Side-chain swaps in a nanobody against an acyl carrier protein

The target was an acyl carrier protein from Lewinellaceae, or possibly one domain of it. Its site spanned helices and loops, mixing hydrophobic side chains with arginines and aspartates.

Target sequence: MTNTTIQAPVSRSASLMHNLSTELRVPGHRLQSFTRLKDDLFLDPMDIKLLIAGLESKLEFYLTDEEMAQIETVGDIQTFFLR

Starting nanobody: EVQLVESGGGLVQPGRSLTLSCAASGFTFSISRLGWYRQAPGKQRELVAAISPTYAQYADSVKGRFTISRDNAKNSIYLQMNSLRPEDTALYYCAKLRDGILIAAYEEHYEYWGQGTQVTVSS

All structures and binding changes were computed, and none was measured in the lab. Numbering runs sequentially along each chain and follows no antibody scheme. Each trial was built on and compared with the reference, the best design so far, initially the starting nanobody.

Trial 1 swapped alanine 50 to serine in CDR2 and alanine 104 to valine in CDR3. Ala50 had rested on target Phe42, and Ala104 had shared a backbone hydrogen bond with target Leu41. The swaps seemed to leave predicted affinity far lower. The variant could not be placed reliably, so contacts offered no explanation, though a branched valine might hinder close backbone pairing.

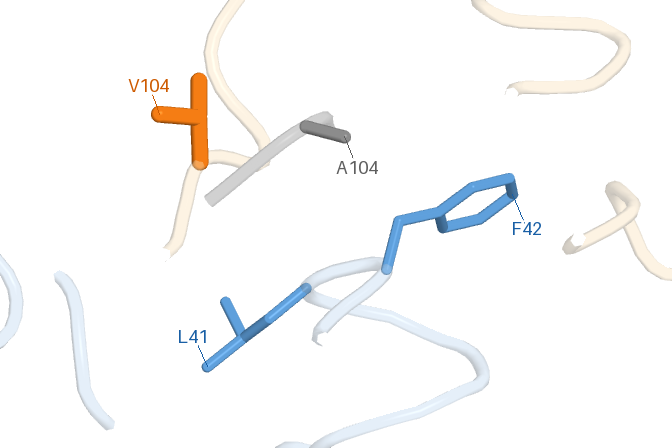
Alanine 104 to valine, overlaid on the reference pose, with the old side chain gray, the new one orange and target Leu41 and Phe42 blue. Only one of the repeated predictions is pictured each time, with dashes for its possible hydrogen bonds; only those that persist from model to model count as bonds in the text.

Trial 2 changed isoleucine 101 to valine and tyrosine 106 to lysine, both in CDR3. Ile101 had grazed target Arg25, while Tyr106 had covered target Val26, Arg30 and Leu41 and hydrogen-bonded to the Arg30 backbone. Bearing these swaps, the nanobody was predicted to bind far less strongly. No dependable pose emerged, but a positive lysine plausibly suited neither the hydrophobic patch nor the arginine.

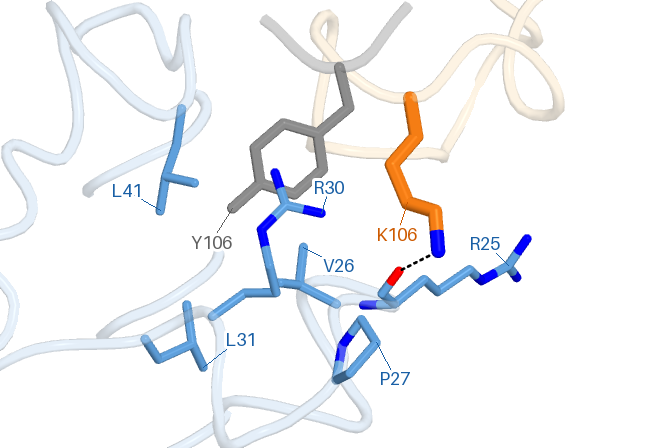
Tyrosine 106 to lysine, with target Val26, Arg30 and Leu41.

Trial 3 swapped alanine 104 to glycine and tyrosine 106 to leucine, altering two neighbors of target Leu41. Afterward, modelled binding was essentially unaltered. Gly104 bonded to the backbones of target Leu41 and Phe42, whereas Leu106 kept only target Val26, and binder Glu108 lost its salt bridge to target Arg30. Gains and losses may have cancelled, and the start remained the reference.

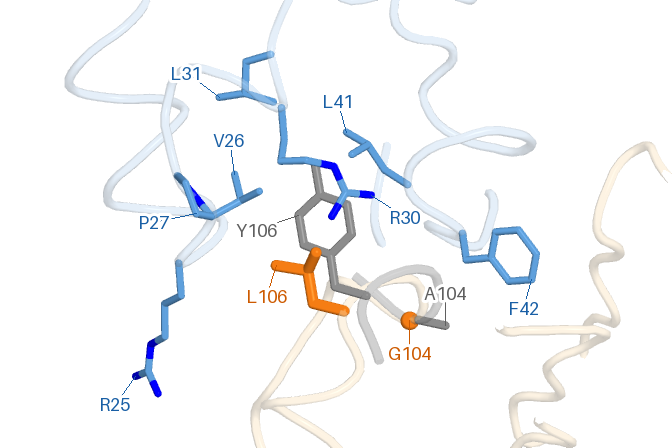
Tyrosine 106 to leucine and alanine 104 to glycine, with target Val26, Arg30, Leu41 and Phe42.

Trial 4 changed arginine 33 to lysine in CDR1 and isoleucine 101 to tyrosine. Arg33 had formed a salt bridge with target Asp47, and Ile101 had scarcely reached target Arg25. The pair was expected to raise affinity and entered the reference. Lys33 bridged both target Asp44 and Asp47. Tyr101 lay against target Arg25, which also gained hydrogen bonds from binder Gly100 and His109, although the Glu108 bridge disappeared. Aromatic rings pack well against arginine, but either swap could have supplied the gain.

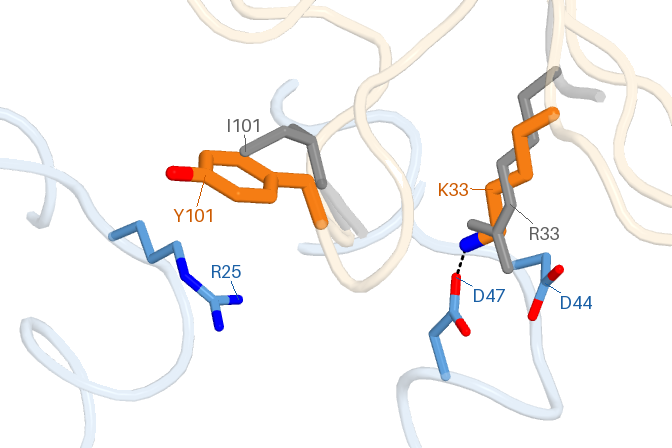
Arginine 33 to lysine and isoleucine 101 to tyrosine, with target Arg25, Asp44 and Asp47.

Trial 5 swapped glycine 100 to leucine and tyrosine 101 to threonine. Both had held target Arg25, the glycine through its backbone and the tyrosine by packing. The swaps compromised predicted affinity. Neither new residue kept a steady contact, and binder His109 stopped packing against Arg25, suggesting a looser hold on that arginine.

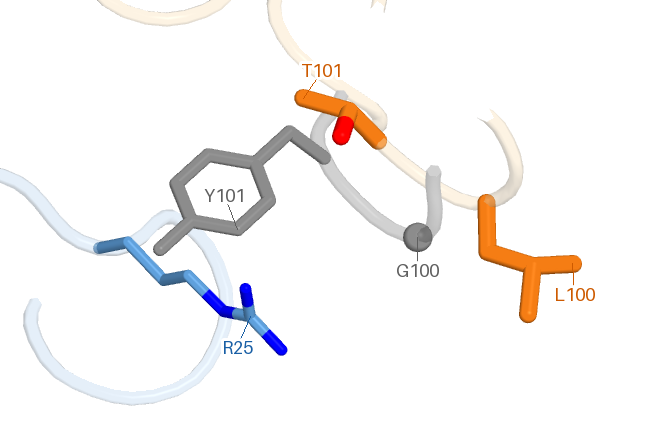
Glycine 100 to leucine and tyrosine 101 to threonine, with target Arg25.

Trial 6 changed isoleucine 103 to leucine and tyrosine 106 to leucine. In CDR3, Ile103 had nestled among target Leu24, Val26 and Leu41, and Tyr106 had met target Val26 and Arg30. Computed affinity came out lower. Leu103 additionally reached target Leu43, while Leu106 lost Arg30. Because Leu106 had been tolerated alongside Gly104, suspicion fell on the shape of Leu103, though it was not tested alone.

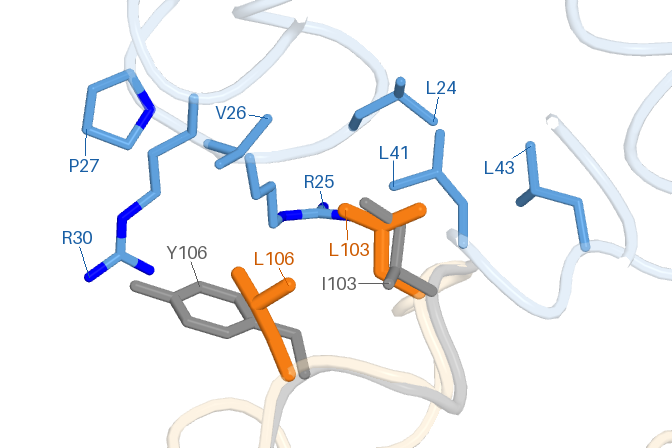
Isoleucine 103 and tyrosine 106 each to leucine, with target Leu24, Val26, Arg30, Leu41 and Leu43.

Trial 7 swapped tyrosine 55 to methionine and alanine 59 to tryptophan in CDR2. Tyr55 had lain over target Asp44 and Pro45, and Ala59 had brushed target Phe42. So altered, the nanobody was predicted to bind less strongly. Met55 kept the same partners and Trp59 pressed on Phe42, but binder Lys63 lost its salt bridge to target Asp39. Either the missing ring at 55 or the bulk at 59 may have been costly.

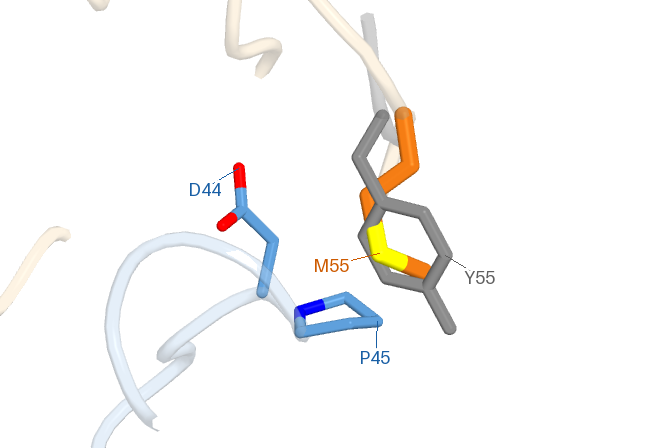
Tyrosine 55 to methionine, with target Asp44 and Pro45.

Trial 8 changed glutamine 57 to glycine in CDR2 and glutamate 108 to aspartate in CDR3. Gln57 had touched target Phe42 and hydrogen-bonded to the backbone of target Leu43, while Glu108 had no lasting partner. Following the swaps, modelled binding was enhanced, and both were carried forward. Gly57 only skimmed Phe42 and Asp108 made no steady contact. Binder Tyr106 regained target Leu41, but the contacts otherwise left the gain unexplained.

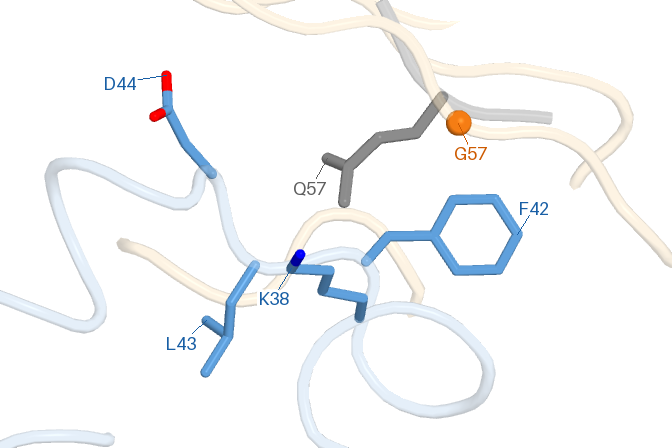
Glutamine 57 to glycine, with target Phe42 and Leu43.

Trial 9 swapped tyrosine 101 to isoleucine and isoleucine 103 to valine. Tyr101 had leaned on target Arg25, and Ile103 on target Leu24 and Leu41. The pair was expected to leave affinity about intact, so the reference stood. Ile101 kept Arg25 and Val103 added target Val26, perhaps offsetting packing lost between binder Leu102 and target Leu24 and between binder Ala105 and target Phe42.

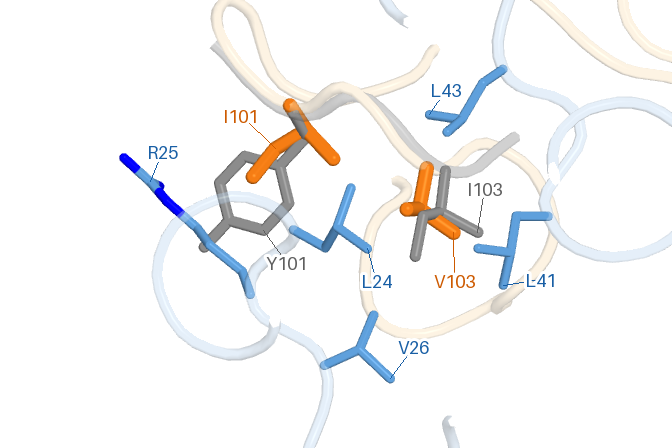
Isoleucine 103 to valine and tyrosine 101 to isoleucine, with target Leu24, Arg25, Val26 and Leu41.

Trial 10 returned glycine 57 to glutamine and changed isoleucine 103 to valine. Gly57 had hardly met target Phe42, while Ile103 had contacted target Leu24 and Leu41. The swaps boosted predicted affinity, and this variant became the reference. Gln57 recovered its packing and its bond to the target Leu43 backbone, and Val103 added target Val26. The smaller valine may have fitted the patch better, though the credit could not be divided.

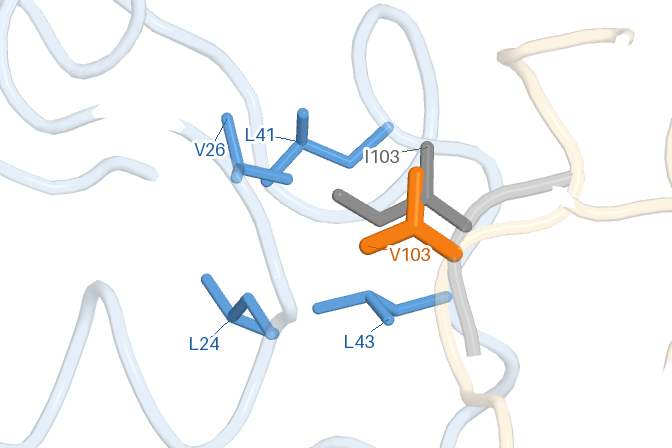
Isoleucine 103 to valine, with target Leu24, Val26 and Leu41.

Trial 11 swapped alanine 50 to isoleucine and tyrosine 101 to arginine. The old residues had rested on target Phe42 and Arg25, respectively. This appeared to leave computed affinity lower. Ile50, although larger, made only glancing contact, and Arg101 set a positive charge beside Arg25. Binder Gly100 and Ala105 lost backbone hydrogen bonds to the target, possibly through repulsion and crowding.

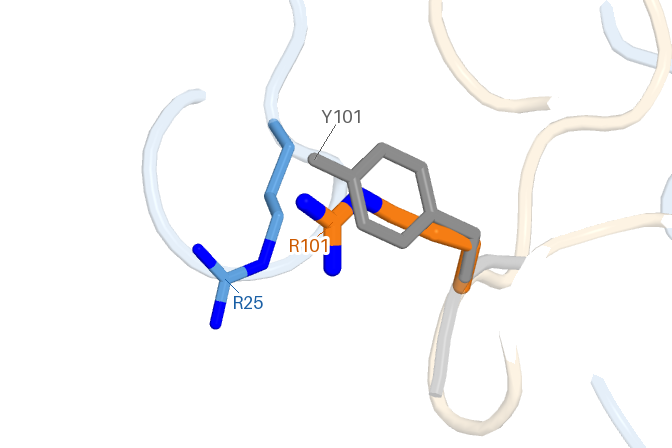
Tyrosine 101 to arginine, with target Arg25.

Trial 12 changed glutamine 57 to alanine and valine 103 to leucine. Gln57 had engaged target Phe42 and Leu43, and Val103 target Leu24, Val26 and Leu41. With these swaps, the nanobody was modelled to bind far less strongly. Ala57 lost the hydrogen bond, while Leu103 extended to Leu43. That bond had been dispensable in trial 8, which pointed tentatively to a poor fit for leucine.

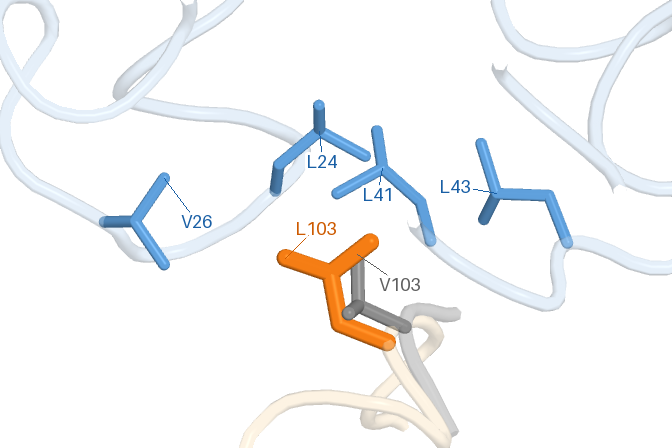
Valine 103 to leucine, with target Leu24, Val26, Leu41 and Leu43.

Trial 13 swapped serine 52 to asparagine in CDR2 and tyrosine 101 to histidine. Ser52 had hydrogen-bonded to target Asp44, and Tyr101 had flanked target Arg25. Afterward, predicted binding was greatly reduced. Both contacts survived, but binder Ala105 lost its backbone bond to target Leu41. The longer asparagine may have nudged the binder out of position, though the contacts hardly explained so large a drop.

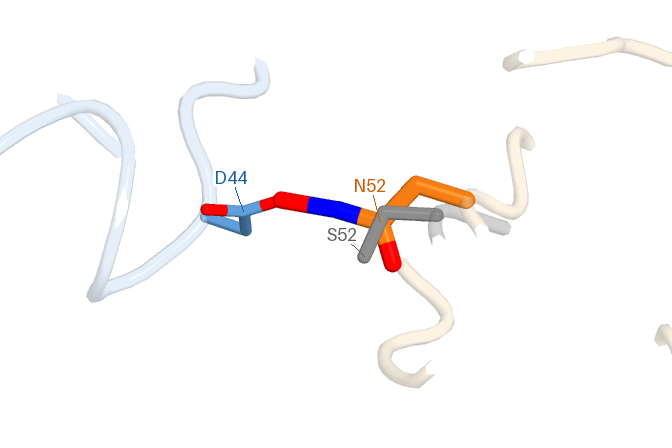
Serine 52 to asparagine, with target Asp44.

Trial 14 changed alanine 59 to glutamine and, in CDR3, histidine 109 to leucine. Ala59 had grazed target Phe42, while His109 had packed against target Arg25 and bonded to its backbone. The pair was expected to lower affinity. Gln59 stayed marginal, and Leu109 merely brushed target Val26. Losing the histidine's hold may have outweighed new bonds from binder Tyr106 and Asp108 to target Arg30.

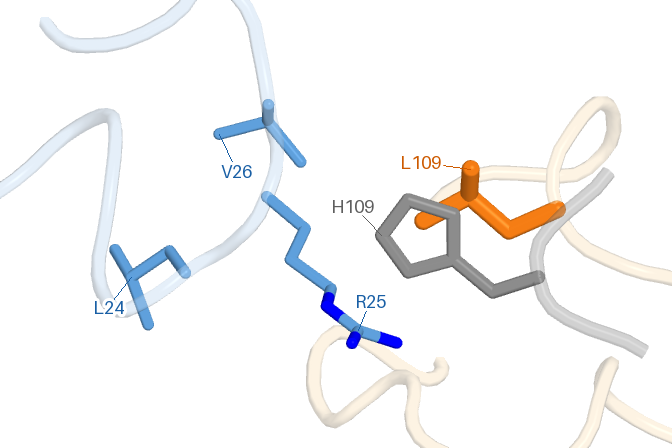
Histidine 109 to leucine, with target Leu24, Arg25 and Val26.

Trial 15 swapped tyrosines 55 and 58 to phenylalanine in CDR2. Tyr55 had covered target Asp44 and Pro45, and Tyr58 had lightly touched target Phe42. The swaps spared predicted affinity but were not kept. Phe55 added target Lys38 and Leu43, Phe58 remained peripheral, and binder Gln57 moved its hydrogen bond to target Asp39. Neither hydroxyl seemed essential.

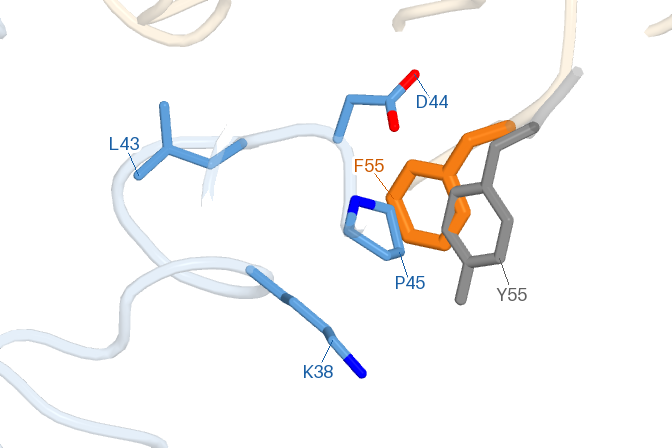
Tyrosine 55 to phenylalanine, with target Lys38, Leu43, Asp44 and Pro45.

Trial 16 changed tyrosine 101 to valine and aspartate 108 to glutamate. Tyr101 had lain along target Arg25, and Asp108 had lacked a steady partner. Computed affinity stayed about where it was, and the reference was retained. Val101 scarcely reached Arg25 and binder Gly100 lost its bond there. Salt bridges from Glu108 to target Arg30 and from binder Lys33 to target Asp44 may have compensated.

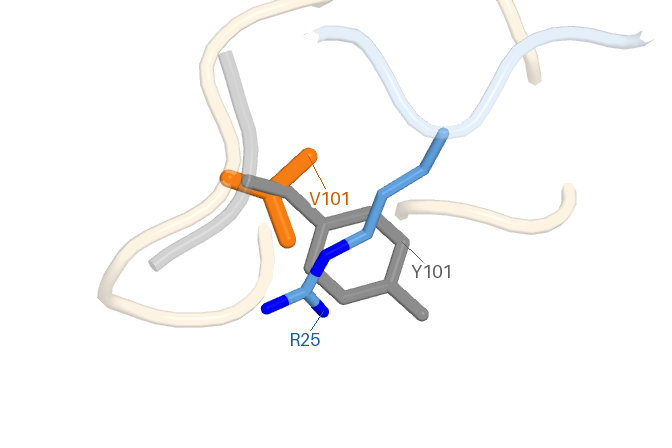
Tyrosine 101 to valine, with target Arg25.

The best design overall came from trial 10 and differed from the start by Lys33, Tyr101, Val103 and Asp108. Its interface was confidently modelled, and its predicted binding was far better than the start's.

Final nanobody: EVQLVESGGGLVQPGRSLTLSCAASGFTFSISKLGWYRQAPGKQRELVAAISPTYAQYADSVKGRFTISRDNAKNSIYLQMNSLRPEDTALYYCAKLRDGYLVAAYEDHYEYWGQGTQVTVSS

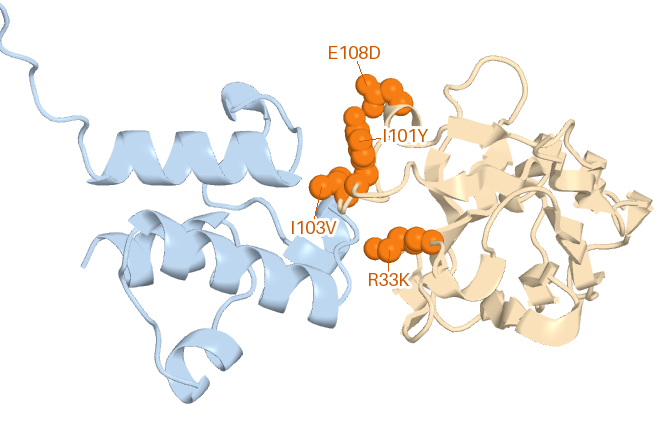
The final complex, with the target pale blue, the binder pale orange and side chains that differ from the start as orange spheres.

The predictions favored a CDR3 that paired its backbone with target Leu41 through small residues at 104 and 105, and covered the patch around target Val26 with Val103 and Tyr106. Target Arg25 was best served by Gly100, a sizeable uncharged residue such as Tyr101, and the hydrogen-bonding His109. Elsewhere, the favored binder set a small Ala50 and Gln57 against target Phe42, a short polar Ser52 against target Asp44, and an aromatic ring at 55 over target Pro45. Its Lys33, Asp60 and Lys63 complemented the charges of target Asp47, Arg36 and Asp39, respectively.

The predictions disfavored leucine at 103, positive charge at 101 or 106, and larger residues at 50, 52, 59, 100 or 104. Each warning came from paired swaps, so none was pinned on one residue alone.